Mutating a minibinder against the thioesterase YigI

The target is the medium/long-chain acyl-CoA thioesterase YigI from Burkholderiales.

Target sequence: MTPEQLVRKVTAITGYTHAAGVEVVSAEPGQVTLSLAKKPELLQFNGFFHGGVVSGLADHAAGAAATTALPAGKIAVTVDLHVNFLAPAKGQTLLAKARTLQVGGTICVVAVELVTHPAEGQGPCAVAHVTLRVVDMPPLK

Starting binder sequence: DNDDIDRVAFLIVDFIVSEFRRKGAKYFSVRITKDYERRTVSVRVIGYRDDNSPVAYQSVRARVSN

Structure prediction before any mutation:
Amino acid sequence: MTPEQLVRKVTAITGYTHAAGVEVVSAEPGQVTLSLAKKPELLQFNGFFHGGVVSGLADHAAGAAATTALPAGKIAVTVDLHVNFLAPAKGQTLLAKARTLQVGGTICVVAVELVTHPAEGQGPCAVAHVTLRVVDMPPLK
Amino acid sequence: DNDDIDRVAFLIVDFIVSEFRRKGAKYFSVRITKDYERRTVSVRVIGYRDDNSPVAYQSVRARVSN
């Protein structure tokens, strides 16, 4: 399968995990912690959270953290996400702890730690650094 | 819709990471670059063994039409 065929196949498959149960554990300007409880649709066959779920929670937490540090009417959208997967994401709850490192007029940078509860080892299961662009918030419906 | 681009990016990550795990990778570096105006996404995955030697690499760039 070519890379293009893979993307087309994936694009044709509508939302295999389209309803994640994300909850906000804490939120303050530039610092947001989100949690996601274990559900069958979020897991690989071996019981670990999917890599896309881990990356997606990191991305969402980073966007939330940066946006909470921006003026009203602005939102941060991800342009670059770098995730290092350090250990299997085993546990009942996946948490993303996002801390904004830089708030600029056009660019934000956020660091995210991903941990599971209960933990299977020392340290996070993944870490991410996210670069986001500041844009005007779209109209709400 | 920006949700479509995000969905495509994370599905690509799921497929590639799962494949690399089957090949013995234990650690991963995943980089995702998005351009919402052009509706493009670029995904790069590097998988490593326990000894930090690389086992696999894949880079994908796509335009999400809609």
């Amino acid at each position: 399968m070519t890379p293009e065929q893979l993307v087309r196949k994936v694009t044709a498959i509508t939302g295999y995990t389209h309803a994640a149960g994300v909850e906000v554990v804490s939120a303050e300007p530039g610092q947001v912690t989100l949690s996601l409880a274990k559900k069958p649709e979020l897991l690989q066959f071996n019981g670990f959270f999917h890599g896309g779920v881990v990356s997606g929670l990191a991305d969402h937490a980073a966007g939330a953290a940066a946006t909470t540090a921006l003026p009203a009417g602005k939102i941060a959208v991800t342009v670059d996400l770098h995730v290092n997967f350090l250990a299997p994401a085993k546990g009942q709850t996946l948490l993303a702890k996002a801390r904004t490192l830089q708030v600029g007029g056009t660019i934000c940078v956020v660091a995210v730690e991903l941990v599971t509860h209960p933990a299977e080892g020392q340290g996070p299961c993944a870490v991410a650094h996210v670069t986001l662009r500041v844009v005007d918030m779209p109209p709400l419906k | 819709d920006n949700d479509d681009i995000d969905r495509v990016a994370f599905l690509i990550v799921d497929f590639i990471v799962s494949e690399f795990r089957r090949k013995g990778a234990k650690y991963f570096s995943v980089r995702i670059t998005k351009d919402y105006e052009r509706r493009t996404v670029s995904v790069r995955v590097i998988g490593y063994r326990d000894d930090n030697s690389p086992v696999a690499y894949q880079s994908v760039r796509a335009r999400v039409s809609n």

All structures and binding outcomes here are computed predictions, not measurements.

The binder's Phe28 rests against the target's Phe85, and their backbones hydrogen-bond. Would F28Y likely compromise the binder's hold? Yes, a weaker hold is predicted, so the starting sequence remains the working design. Tyr28 keeps the same contacts, but its hydroxyl may be poorly suited to this nonpolar spot.

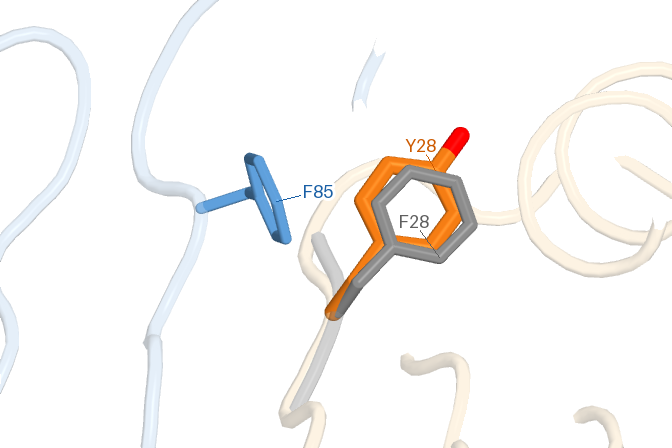
F28Y beside target Phe85, with the old side chain in gray, the new one in orange and the target in blue. Dashes in these pictures mark polar contacts in a single prediction; only those that persist from model to model count as bonds in the text.

Say we engineer E37Q into the binder, where the loop residue Glu37 forms a salt bridge with target Arg133. Gain, loss, or no real change in binding? No real change is predicted, and Glu37 stays. Gln37 has no lasting contact with the target, which suggests the bridge adds little.

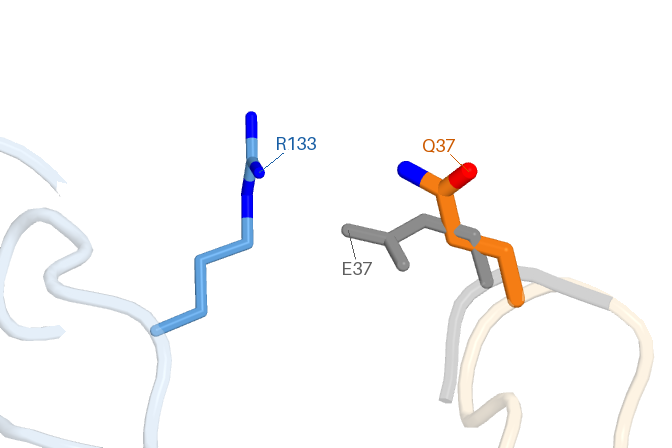
E37Q near target Arg133.

Does F28L, which replaces the ring lying against target Phe85, make this a better binder? Yes, it is predicted to, and the mutant becomes the working design. Leu28 keeps the backbone bond and the packing, and may simply fit better. In the binder's helix, Phe10 trades target Ser55, Gly56 and Asp59 for Val53, while Asp14 gains hydrogen bonds to target His50 and the Gly51 backbone.

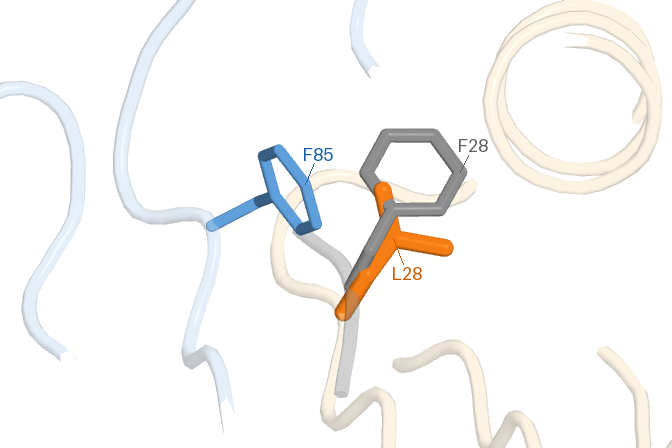
F28L beside target Phe85.

Binder Lys34 forms a salt bridge with target Asp59 and a backbone bond with Val79. Would K34I likely loosen the hold? Yes, the modelled hold weakens, and the mutation is dropped. Ile34 preserves the backbone bond but cannot pair with the acid, a plausible cause, although the helix also loses its newly gained contacts.

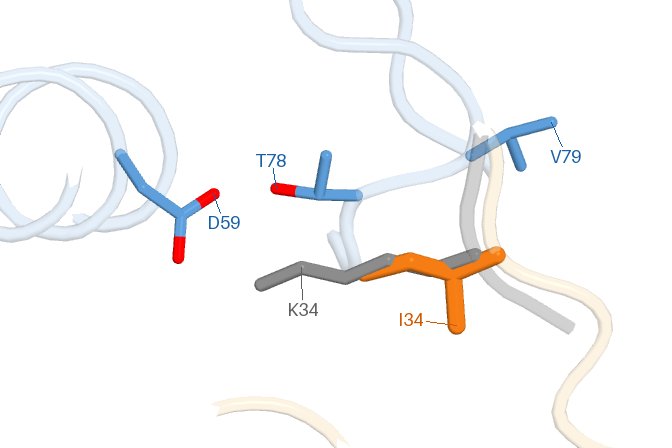
K34I with target Asp59, Thr78 and Val79.

Binder Val30 pairs its backbone with target Val83 and leans on Phe85. Say we introduce V30L: gain, loss, or no real change? A large predicted loss, so Val30 stays. Leu30 keeps those contacts and adds packing against Val83. No lost contact explains the result, but the longer side chain may crowd the paired strands.

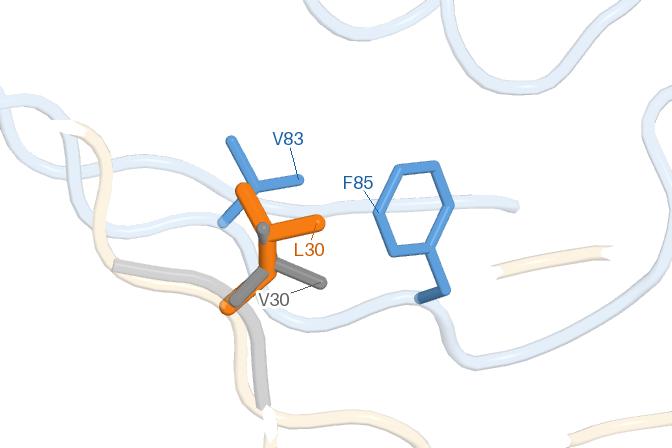
V30L with target Val83 and Phe85.

Binder Asp14 lies against target His50, hydrogen-bonding to it and to the Gly51 backbone. Does D14E make a better binder? No, predicted binding is about the same, and the mutation is not kept. Glu14 touches target His50 and Gly52 without those hydrogen bonds, which suggests they are dispensable.

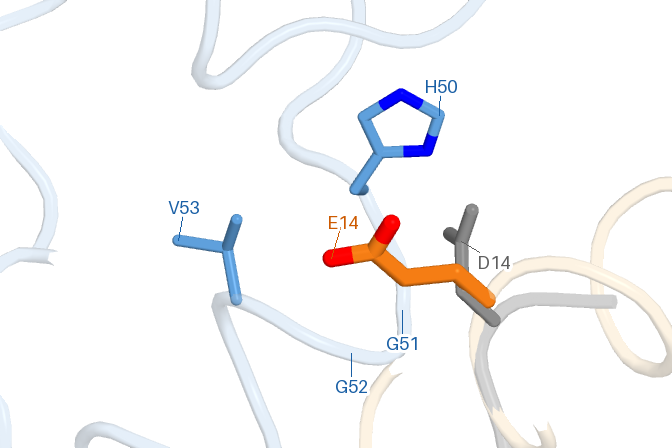
D14E with target His50, Gly51, Gly52 and Val53.

Would D3G, R21K and K34Y together compromise the hold? Binder Asp3 grazes target Thr14, Gly15 and Tyr16, binder Arg21 brushes target Gln44, Phe85, Ala87 and Pro88, and binder Lys34 bridges to target Asp59. The prediction is yes, and the mutant is set aside. Gly3 makes no stable contact, Lys21 only skims Gln44, and Tyr34 lies on target Thr78 and Val79 with its backbone bond intact. The missing salt bridge echoes K34I, though the blame may be shared.

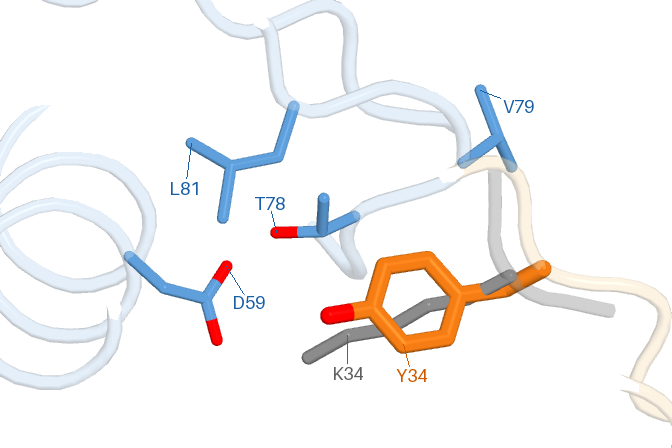
K34Y with target Asp59, Thr78, Val79 and Leu81.

Say we make V30I, enlarging the binder valine that meets target Val83 and Phe85. Does binding rise, fall or hold steady? It is predicted to fall sharply, and valine is retained. Ile30 makes the same contacts, though others shift, and binder Arg31 leaves target His82. Isoleucine is branched like valine and suits strands, so its failure alongside leucine suggests there is no room for an extra carbon.

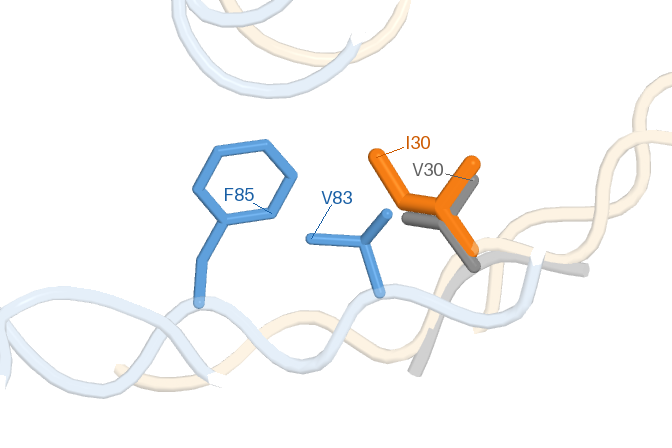
V30I with target Val83 and Phe85.

Binder Asp14 bonds to target His50 and Gly51, binder Arg31 forms a salt bridge with target Asp80 and touches His82, and binder Ile32 pairs with target Leu81. Do D14L, R31D and I32V make a better binder? No, a worse one is predicted, and none is kept. Leu14 retains only packing with His50, Asp31 hydrogen-bonds to His82, and Val32 still meets Leu81. Replacing Asp80's positive partner with another acid is a likely cost, but it is not tested alone.

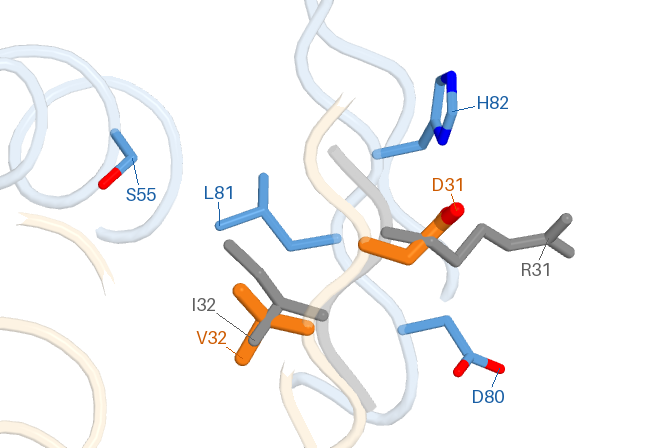
I32V and R31D with target Ser55, Asp80, Leu81 and His82.

Binder Phe10 covers target Gly52 and Val53, binder Val13 also touches Gly52, and binder Tyr27 rests on target Leu86. Would F10L, V13A and Y27F likely compromise the hold? Yes, the computed hold is far weaker, so the working design stands. Leu10 moves to target Ser55 and Gly56, Ala13 falls out of contact, and Phe27 stays on Leu86. Lost packing at position 13 may matter, but the effects cannot be separated.

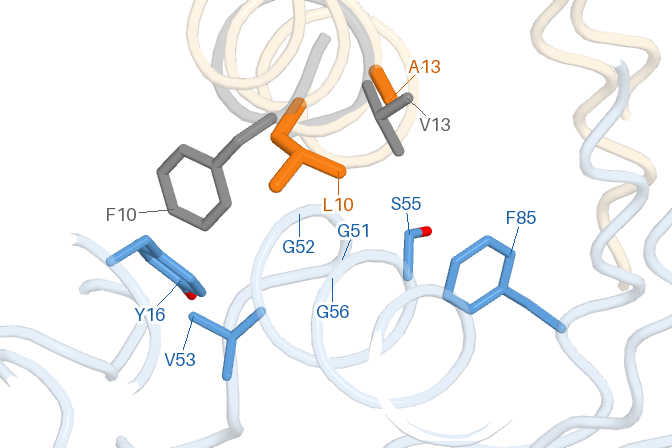
F10L and V13A with target residues including Gly52, Val53, Ser55 and Gly56.

Say we shorten the binder's partner for target Arg133 with E37D. Gain, loss, or no real change? No real change is expected, and Glu37 remains. Asp37 keeps the salt bridge. Since neutral glutamine fares similarly without it, this loop position appears tolerant.

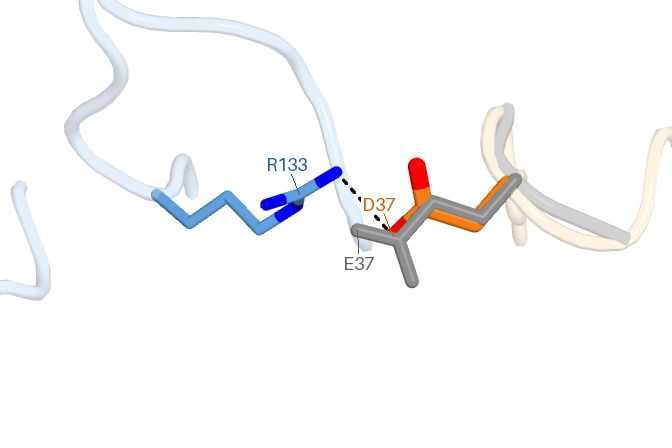
E37D near target Arg133.

Does F10N, replacing the binder ring over target Gly52 and Val53, make a better binder? Yes, predicted binding improves, and F10N joins F28L in the working design. Asn10 touches Gly52, binder Val13 now reaches target Phe85, and binder Asp14 gives up its hydrogen bonds to target His50 and Gly51. Glycines leave their polar backbone accessible, so a smaller polar side chain may let the helix settle better here.

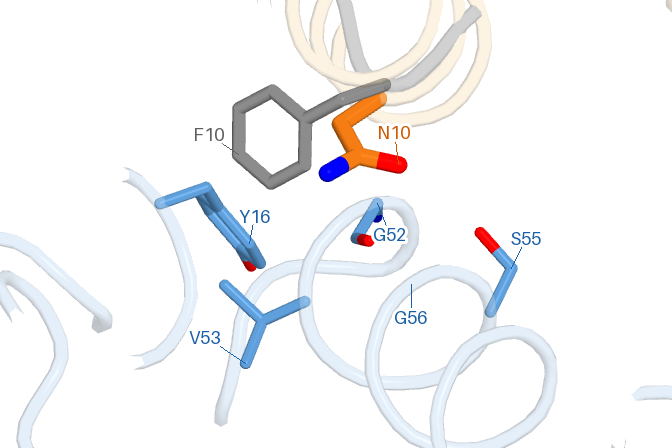
F10N with target Tyr16, Gly52, Val53, Ser55 and Gly56.

Would Y27V, which removes the binder ring resting on target Leu86, likely weaken the hold? Yes, the prediction is much poorer, and Tyr27 stays. Val27 touches target Phe85 instead, while binder Asn10 and Val13 lose their packing on target Gly52 and Phe85, respectively. The ring may help set the position of the whole binder.

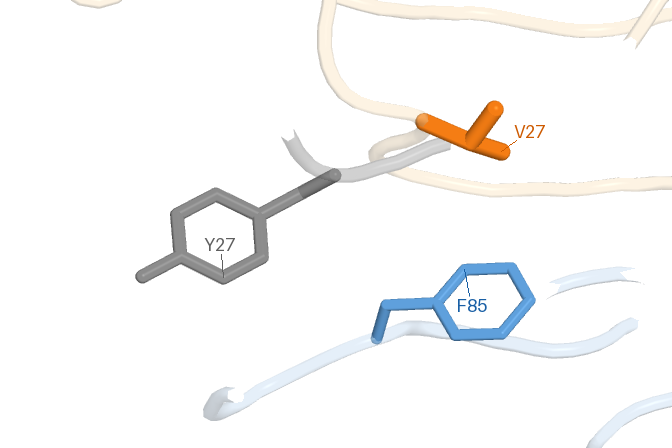
Y27V near target Phe85, with the old binder laid onto the new pose.

Say we put L28R into the binder, where leucine nestles against target Phe85. Gain, loss, or little difference? A large loss is predicted, so Leu28 stays. Arg28 keeps the backbone bond and packing, and binder Ser29 even gains a hydrogen bond to target Asn84. Partly burying a charge is probably costly, in line with tyrosine's poor showing here.

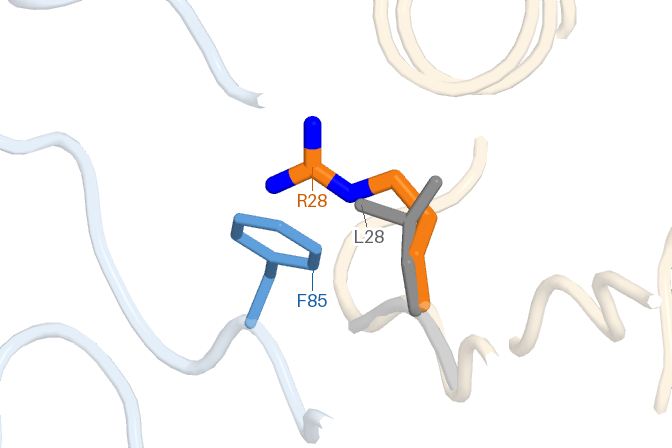
L28R beside target Phe85.

Val17, on the binder's helix, also contacts target Phe85. Does V17T make a better binder? No, it is predicted to be much the same, and is not adopted. Thr17 only brushes target Gly51 and Phe85, and binder Val13 slips off Phe85. A hydrogen bond gained between binder Ser18 and target Gln44 may compensate, or the lost packing may matter little.

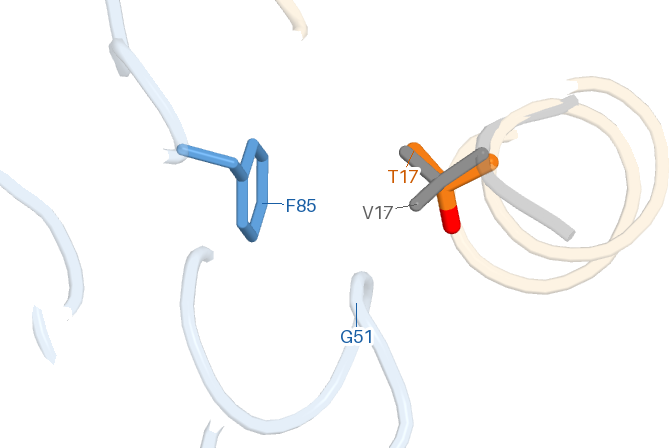
V17T with target Gly51 and Phe85.

Binder Arg7 has no regular target partner, binder Asp14 touches target His50 and bonds to the Gly52 backbone, and binder Ser29 hydrogen-bonds to target His82. Would R7M, D14S and S29N likely compromise the hold? Unlikely; it is predicted to tighten, and all three enter the working design. Met7 remains unengaged, Ser14 keeps the aspartate's contacts, and Asn29 bonds to target Asn84 instead. That switch could help, as could removing a charge beside the target's backbone, but no single mutation can be credited.

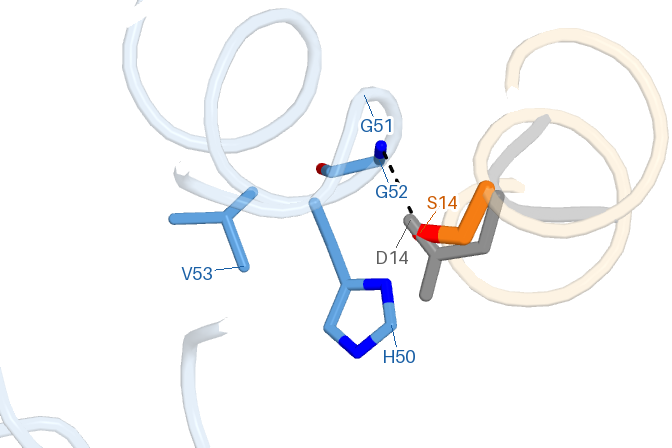
D14S with target His50, Gly51, Gly52 and Val53.

Say we engineer S18G, removing the binder hydroxyl that bonds to target Gln44. Gain, loss, or no real change? Computed binding hardly moves, and Ser18 is kept. Gly18 has only a glancing contact with Gln44. The bond may be worth little because water can replace it.

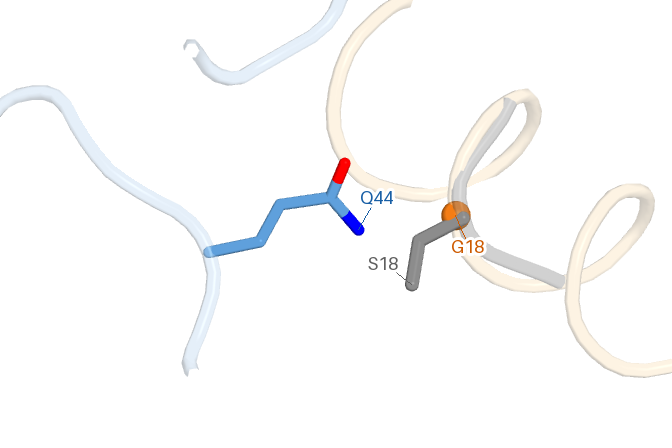
S18G near target Gln44.

Binder Ile32 meets target Leu81 through both side-chain packing and a backbone bond. Does I32F make a better binder? No, a far worse one is predicted, and Ile32 stays. Phe32 keeps these contacts, but neighbouring Thr33 now touches target Asp80 without hydrogen-bonding to it. The ring is probably too bulky for the strands to sit comfortably together.

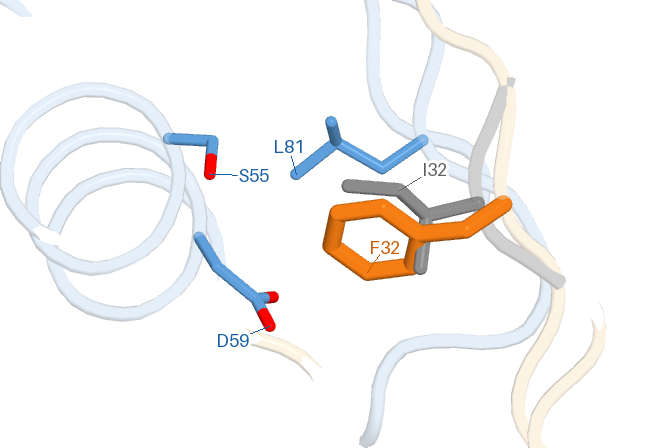
I32F with target Ser55, Asp59 and Leu81.

The best design overall carries R7M, F10N, D14S, F28L and S29N, and is predicted to bind far better than the start.

Final binder sequence: DNDDIDMVANLIVSFIVSEFRRKGAKYLNVRITKDYERRTVSVRVIGYRDDNSPVAYQSVRARVSN

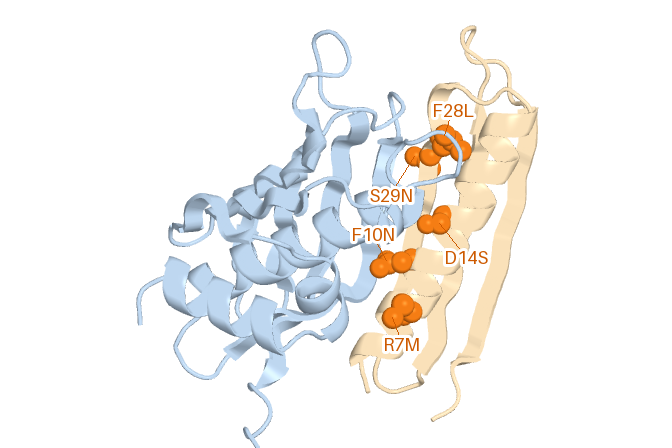
The final complex, with the target in pale blue, the binder in pale orange and the side chains that differ from the start as orange spheres.

What does this target want from a binder? The predictions favor a strand whose residues 28, 30, 32 and 34 pair, backbone to backbone, with target Phe85, Val83, Leu81 and Val79. Those bonds survive even in much poorer mutants, so side-chain fit appears decisive. The favored binder has compact nonpolar residues at Leu28, Val30 and Ile32, a ring at 27 for target Leu86, and positive charges at 34 and probably 31 for target Asp59 and Asp80.

On the binder's helix, the predictions favor a small polar residue at 10 over target Gly52. Binder Ser14 and Asn29 are supported only as a group with Met7, while positions 17, 18 and 37 tolerate the mutations tried. The changes to avoid are extra bulk at 30 or 32, a polar or charged group at 28, loss of the ring at 27, and removal of the positive partners for target Asp59 and Asp80.